Nanobody variants against the FAS1 domain of fasciclin-like arabinogalactan protein 10

A helical glutamine, met by both backbone and side chain atoms of the nanobody's CDR1 loop, marks this site on the FAS1 domain of Arabidopsis thaliana fasciclin-like arabinogalactan protein 10. Nothing here rests on measurement: every structure and binding effect is a prediction.

Target sequence: GVSNITGLLEKAGCKTFANLLVSSGVIKTFESTVEKGLTVFAPSDEAFKARGVPDLTNLTQAEVVSLLEYHALAEYKPKGSLKTNKDAISTLATNGAGKYDLTTSTSGDEVILHTGVGPSRLADTVVDETPVVIFTVDNVL

Starting binder: QLQLVESGGGLVQAGGSMRLSCAASRNVVLEYVGWHRQAPGKQRELVAKIEVGDIDYADSVKGRFTISRDNTKNTVYLQMNSLKVEDTAVYYCAARLFLSPRLYWGQGTQVTVSS

This is the structural model for those sequences.
Amino acid sequence: GVSNITGLLEKAGCKTFANLLVSSGVIKTFESTVEKGLTVFAPSDEAFKARGVPDLTNLTQAEVVSLLEYHALAEYKPKGSLKTNKDAISTLATNGAGKYDLTTSTSGDEVILHTGVGPSRLADTVVDETPVVIFTVDNVL
Amino acid sequence: QLQLVESGGGLVQAGGSMRLSCAASRNVVLEYVGWHRQAPGKQRELVAKIEVGDIDYADSVKGRFTISRDNTKNTVYLQMNSLKVEDTAVYYCAARLFLSPRLYWGQGTQVTVSS
């Protein structure tokens, strides 16, 4: 099984995301979710440089936690399942409202995640070992 | 933008214990939290830090001091055990927000260890 999520993220060029998970404490939530199933959409370090990324110094701890939890599903959802998906997908960032859901579309073999802030392309698969799958994405969700 | 306030200092006998607290004015994600101290006539030195989950201590305090934090109370602690006269100093809390170069400092709290 997957036992070193942050190490895998660092090797995949997602160091900013990994460090945020640790500093915020959200990594513990991801780790506790693994047994039930975990899908992670990890923004690359380049994605954090994009113009639309919130200034983290302006967010509370709770807002950062919600942002990070929006990048994970409490289920194992490999690329094939994402490609055939037709419904809104609930993320870990559920505060009892569906505004933290995401939807998907496809363009050829590519999966595009749609959020309230714009599209994000599913790029590399970092690991796919049931019950965990981790993808990189090219925009912060 | 971020204010840090230390408390818990005072006078303690050598061999005793004391716990310092540092309250942050905002509940934000802190990439770095640390305790520094400055003894009379000396430069400020690092005592203990948590940086992204890595915990480090100055050699002079290893095994005697413990840094911790409670994100629910937005507070950083320094537990000081087996205190020595040489631990006498003003103790300062420091913190840095994620993806920010600025280090914020508290006003300091005096710790005096008497023999």

Numbering is sequential along each chain, with no antibody scheme. At the start, binder Asn27 forms a backbone hydrogen bond with that glutamine, target Gln61, while CDR2 and CDR3 lie against the target helix around Asn19. Each step modifies the incumbent, the best design so far, and is compared with it. All substitutions are in the binder.

Step 1 makes V28G in CDR1, and computed binding goes down. Binder Val28 only grazes target Leu59, Thr60 and Gln61, yet the glycine variant cannot be placed reliably on the target. Such light contacts explain little, though glycine may loosen the loop. The starting design remains the incumbent.

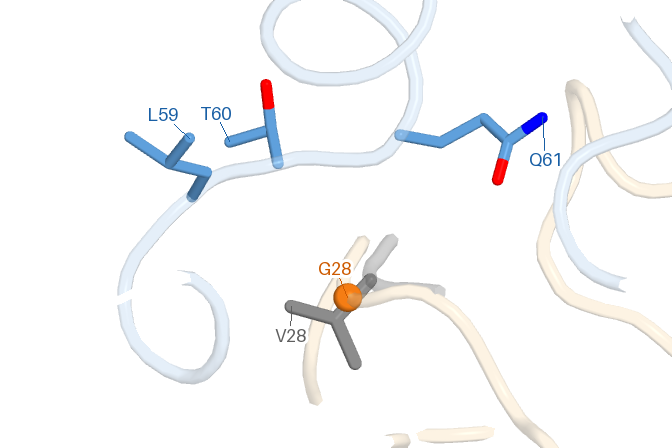
V28G beside target Leu59, Thr60 and Gln61, with the old side chain in gray, the new residue in orange and the target's residues in blue. These views use one predicted model apiece and draw its polar contacts as dashes; the text follows the consensus of the predictions, so the two can differ.

Step 2 combines V28G with L30F, also in CDR1, and is predicted to diminish binding sharply. Binder Leu30 makes only glancing contact with target Ser23, and again no dependable complex emerges. The result is poorer than with V28G alone, suggesting that the larger ring is a burden in this background.

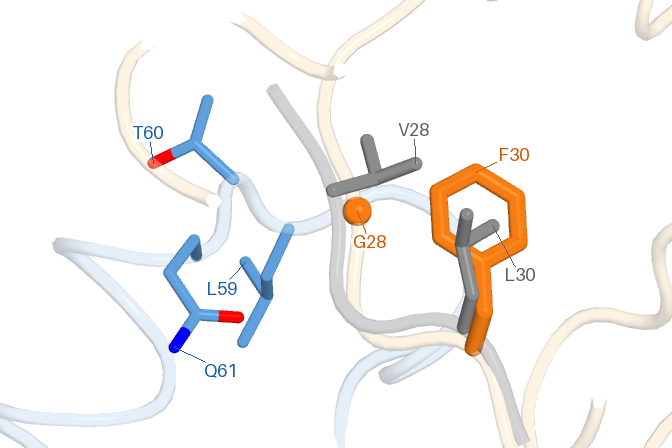
The V28G and L30F variant near target Leu59, Thr60 and Gln61.

With F98Q in CDR3, step 3 sends computed binding far down. Binder Phe98 rests against target Thr16, Asn19, Leu20 and Leu56, whereas the glutamine variant has no well-defined binding mode. A polar amide is probably a poor partner for the two target leucines.

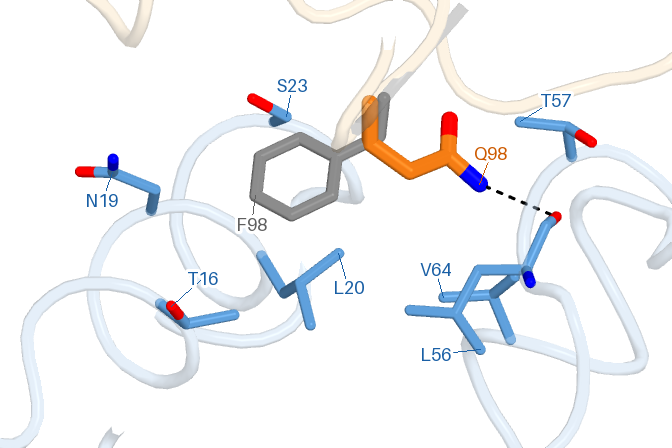
F98Q among target residues including Thr16, Asn19, Leu20 and Leu56.

Step 4, L97T in CDR3, is predicted to diminish binding greatly. Binder Leu97 leans on target Thr57, and with threonine the binder's placement becomes uncertain. The shorter, more polar side chain may fail to cover the surface that leucine reaches.

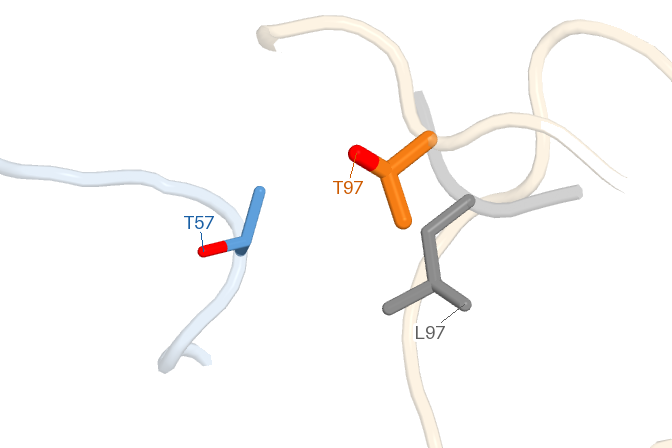
L97T next to target Thr57.

Step 5 pairs V28G with L99G in CDR3, and computed binding goes up. Binder Gly28 grazes the same residues as valine did. Binder Leu99 had pressed against target Thr16 and Leu56, while Gly99 only brushes target Thr57, and framework Arg69 loses its hydrogen bond to the backbone of target Ser23. Since V28G alone is unfavorable, the gain points to L99G. Lost contacts do not explain it, but glycine may relieve crowding or strain in CDR3. Both substitutions enter the incumbent.

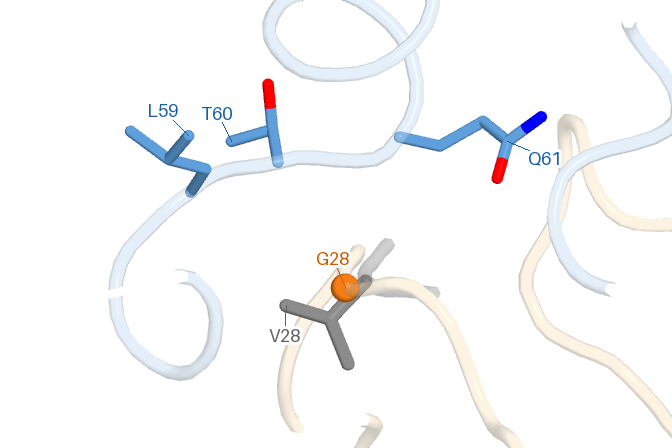
V28G alongside target Leu59, Thr60 and Gln61.

In step 6, G28M leaves computed binding about level. The methionine lies against target Asn58, Leu59 and Thr60, and binder Asn27 and Phe98 gain packing with target Gln61 and Ser23, respectively. However, binder Arg26 loses its hydrogen bond to the backbone of target Thr57, which may cancel those gains. The incumbent keeps glycine.

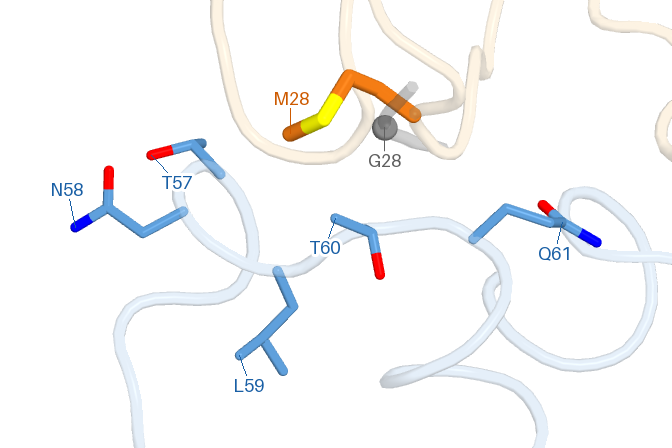
G28M with the target stretch from Thr57 to Gln61.

Step 7 tries R26L in CDR1, which is predicted to diminish binding. Leucine's side chain cannot donate a hydrogen bond to the backbone of target Thr57, and it merely skims Thr60 and Gln61. Binder Asn27 also loses its backbone bond to target Gln61. New contacts, from binder Gly28 to the backbone of target Leu59 and from framework Asn71 to target Ser24 and Gln61, apparently fail to compensate.

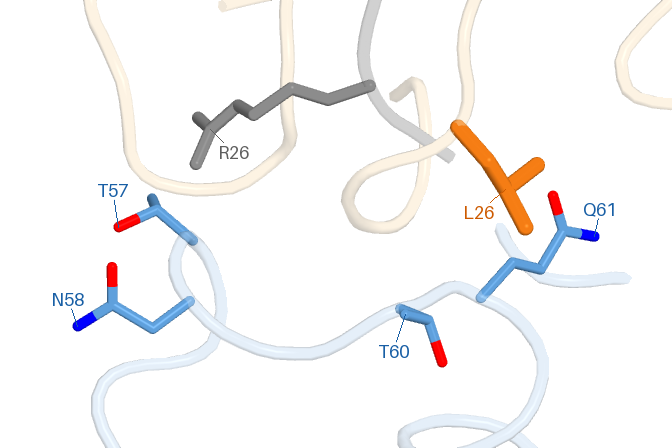
R26L near target Thr57, Asn58, Thr60 and Gln61.

Step 8 brings G53K in CDR2 and L103M in CDR3, with computed binding essentially unchanged. Where binder Gly53 hardly reached target Val22, lysine forms a salt bridge with target Glu10. Binder position 103 has no lasting contact either way. Framework Asn71 gains contacts with target Val22, Ser24 and Gln61, while binder Phe98 leaves target Thr16. The salt bridge may do little more than repay the cost of taking its charges out of water. Neither substitution is kept.

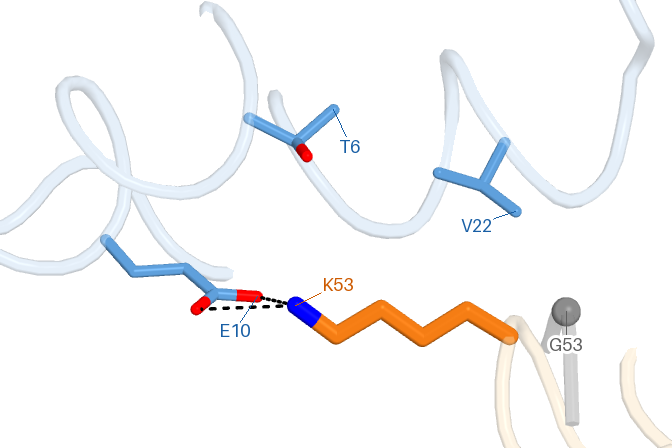
G53K with target Thr6, Glu10 and Val22.

Step 9 joins G53K to F98P, and computed binding goes down steeply. No reliable complex remains to show what replaces the packing of binder Phe98 around target Leu20 and Leu56. The lysine is tolerated in step 8, so proline is the likelier cause: it removes the aromatic ring and constrains the loop's backbone.

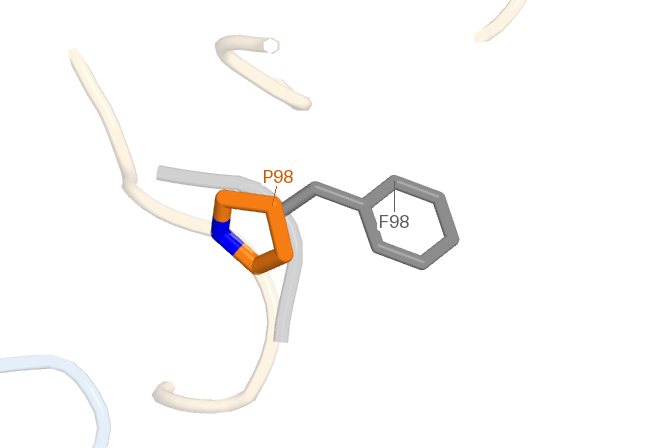
F98P with the old binder laid onto the new pose and no target residue close enough to draw.

In step 10, N27T in CDR1 and V52Y in CDR2 are together predicted to diminish binding. Binder Thr27 preserves the backbone bond with target Gln61. Binder Val52 had touched both target Asn19 and Val22, but tyrosine keeps only Asn19, and binder Phe98 parts from target Leu56. The bulky ring may fit the helix poorly, although neither substitution is tested alone.

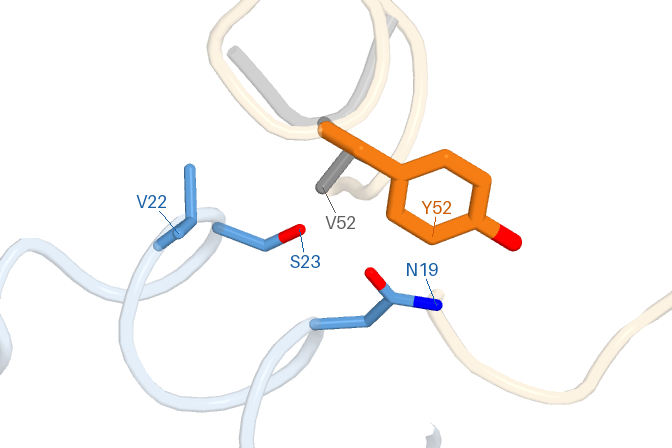
V52Y beside target Asn19, Val22 and Ser23.

Step 11 makes L30F by itself and is predicted to boost binding. Like leucine, binder Phe30 only brushes target Ser23, so the effect is probably indirect. Binder Asn27 now nestles against target Thr60 and trades its backbone-to-backbone bond for a side chain bond to the backbone of target Gln61. Framework Arg69 regains its bond to target Ser23. Phe30 joins the incumbent, which differs from the step 2 variant only by Gly99, a sign of how much one loop can depend on another.

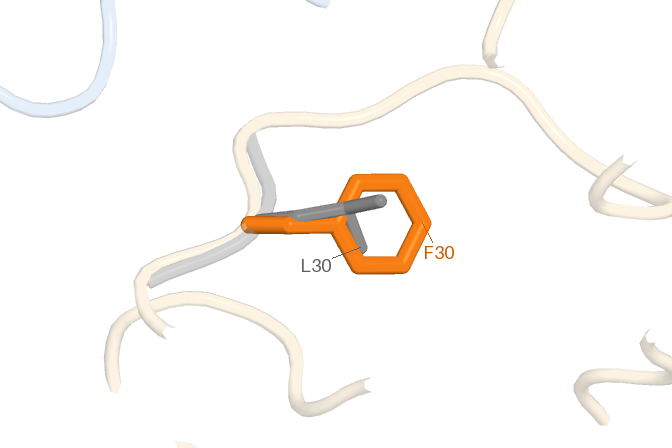
L30F, with no target residue near enough to be drawn.

Step 12 introduces F98V, and computed binding goes up. Valine keeps the packing with target Asn19 and Leu20 but gives up Thr16, Ser23 and Leu56. Binder Glu31 in CDR1 gains a hydrogen bond to target Asn19, while the framework Arg69 bond disappears again. A smaller nonpolar side chain plausibly covers the essential surface while letting Glu31 approach. Val98 is carried forward.

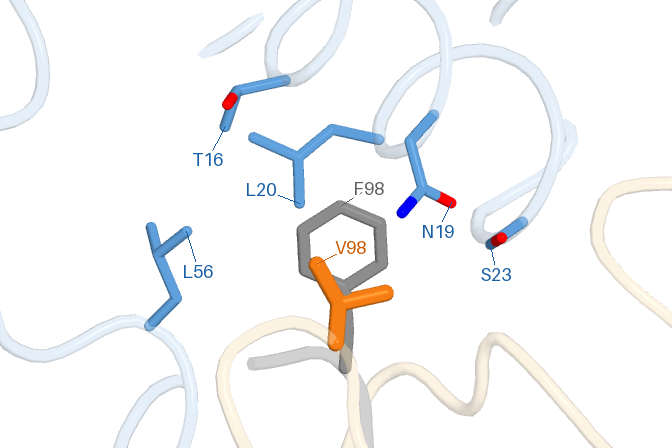
F98V among target Thr16, Asn19, Leu20, Ser23 and Leu56.

With G99L and L103M in step 13, computed binding goes down. Binder Leu99 recovers its contacts with target Thr16 and Leu56, binder Asn27 adds packing with target Gln61, and Met103 finds no stable partner. Meanwhile binder Arg26 loses its bond to target Thr57, and Val98 comes away from target Asn19. Read with step 5, this suggests that bulk at position 99 displaces more useful contacts, though L103M may contribute.

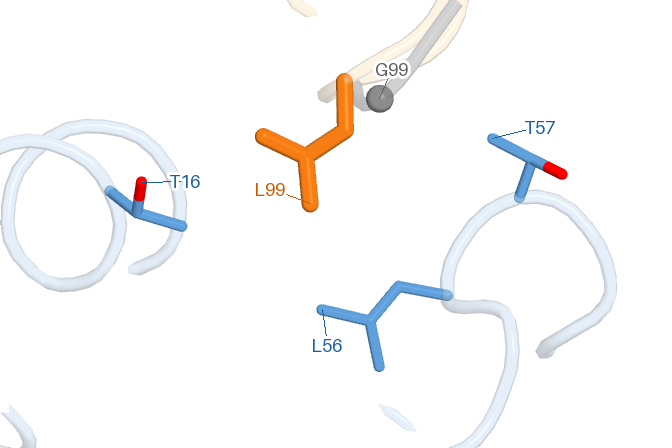
G99L near target Thr16, Leu56 and Thr57.

Step 14, G28T, is predicted to diminish binding severely. Threonine adds a hydrogen bond to the backbone of target Leu59, and framework Arg69 bonds to target Ser23 again. But binder Asn27 leaves target Thr60 and reverts to its backbone-to-backbone bond with Gln61. An added hydrogen bond may be a poor bargain when it rearranges a neighbor.

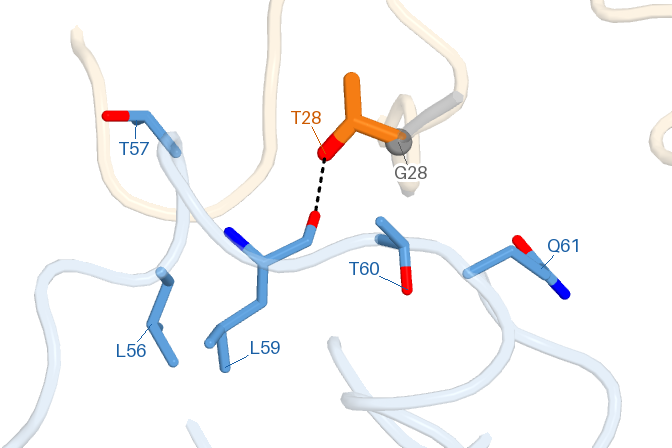
G28T with target Leu56, Thr57, Leu59, Thr60 and Gln61.

Step 15 combines N27Y and E31H, and computed binding goes far down. In the incumbent, binder Asn27 engages target Thr60 and Gln61, and binder Glu31 bonds to target Asn19. The variant has no trustworthy placement, perhaps because polar anchors on both sides of the site change at once.

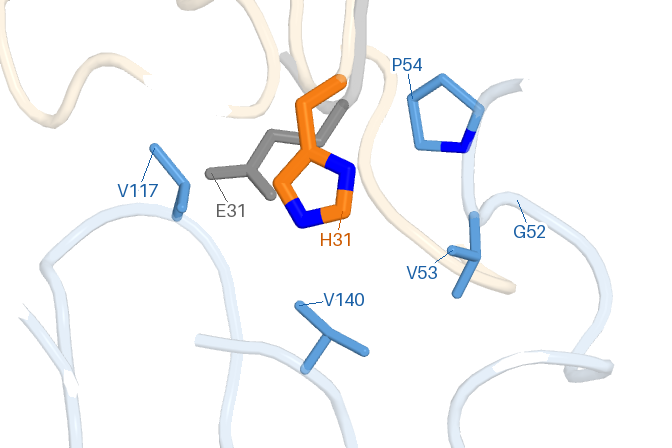
E31H with the old binder laid onto the new pose, near target Gly52, Val53, Pro54, Val117 and Val140.

In step 16, R26M and V29S in CDR1 are predicted to diminish binding heavily. Methionine cannot reproduce the arginine's bond to target Thr57, and serine puts a small polar group where binder Val29 fits among target Ser23, Ser24, Gln61 and Val64. The modelled complex is unreliable, and either loss could be responsible.

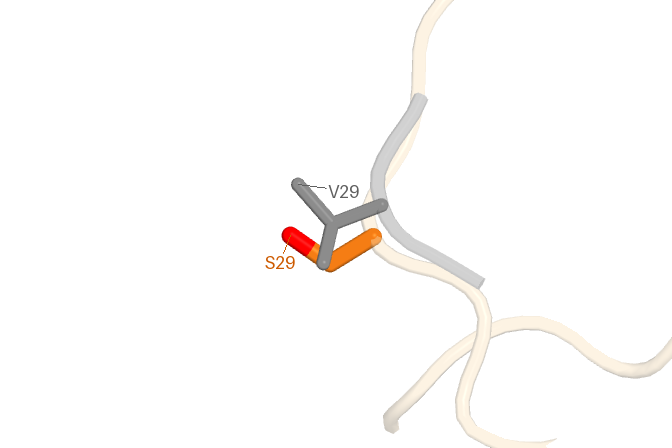
V29S with the old binder superimposed on the new pose and no target residue within drawing range.

Step 17 tests N27Y alone, and computed binding goes down. Tyrosine spreads over target Thr60, Gln61 and Val64 but lacks the hydrogen bond to the Gln61 backbone, and binder Val98 loses its packing with target Asn19. Broader contact seems not to replace that bond. The drop is milder than in step 15, implying that E31H adds harm there.

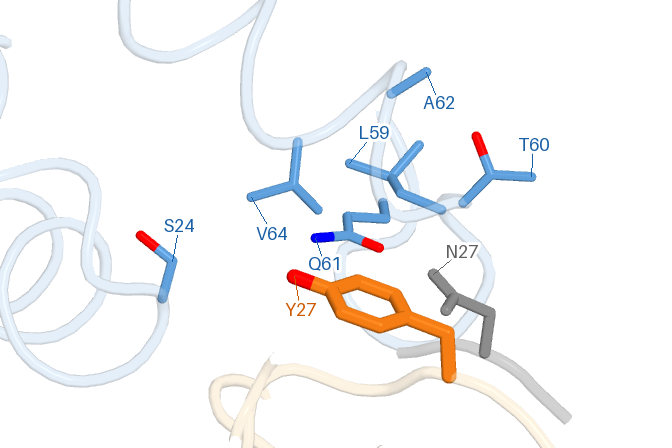
N27Y among target residues including Thr60, Gln61 and Val64.

Step 18 makes G28S, which is predicted to diminish binding. Serine skims target Leu59, Thr60 and Gln61 much as glycine does, but binder Asn27 shifts just as in step 14. Because valine and methionine are tolerated here in earlier backgrounds, the trouble may lie with a hydroxyl near the backbone more than with size.

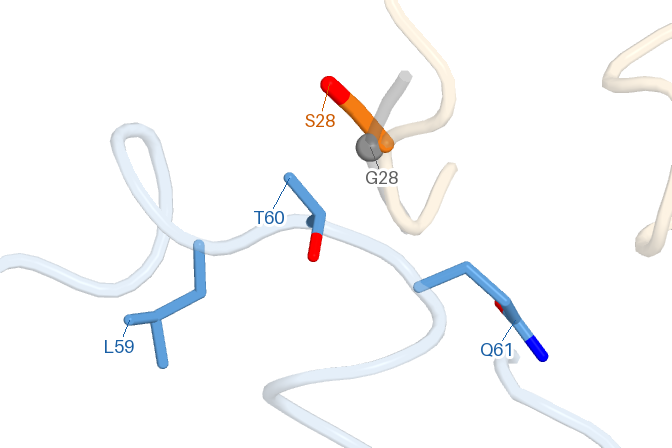
G28S beside target Leu59, Thr60 and Gln61.

Step 19 applies L97T to the present incumbent, and computed binding goes down sharply. As in step 4, replacing the leucine that rests on target Thr57 leaves no credible bound arrangement. This contact appears to matter even after both CDR3 neighbors have changed.

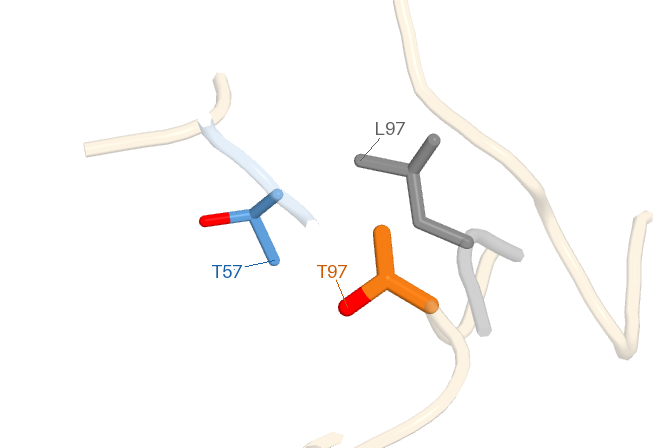
L97T with target Thr57.

The best design overall is the one from step 12, carrying V28G, L30F, F98V and L99G. Its predicted binding is far better than that of the start, and its interface is modelled with moderate confidence.

Final binder: QLQLVESGGGLVQAGGSMRLSCAASRNGVFEYVGWHRQAPGKQRELVAKIEVGDIDYADSVKGRFTISRDNTKNTVYLQMNSLKVEDTAVYYCAARLVGSPRLYWGQGTQVTVSS

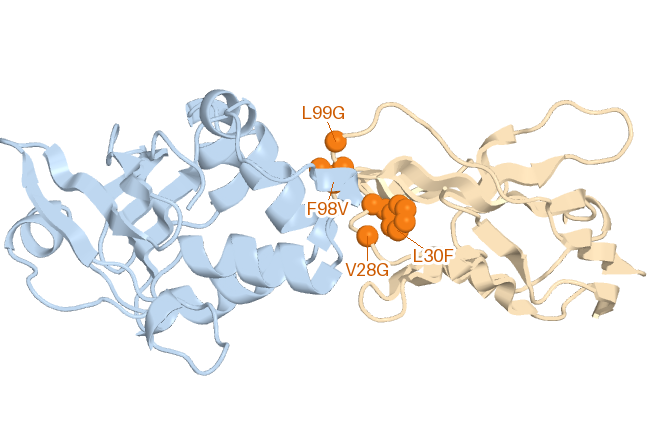
The whole final complex, with the target in pale blue, the binder in pale orange and side chains that differ from the start as orange spheres.

The predictions favor a binder that hydrogen bonds to this target's accessible backbone, with Arg26 reaching target Thr57, Asn27 reaching target Gln61 and framework Asn71 reaching target Ser24. Binder Glu31 adds a bond to target Asn19. Around these they favor modest nonpolar side chains: Val29 between the two target helices, Val52 on target Asn19 and Val22, Leu97 on target Thr57 and Val98 on target Asn19 and Leu20. Support for binder positions 29, 31 and 52 comes only from paired substitutions, and position 71 is never varied.

Binder Gly99, and Phe30 in its company, are favored despite making little contact. The changes to avoid, by these predictions, are polar side chains at binder positions 97 and 98, hydroxyl side chains at 28, replacements that remove the hydrogen bonds at 26 and 27, and probably proline at 98 or bulk at 99.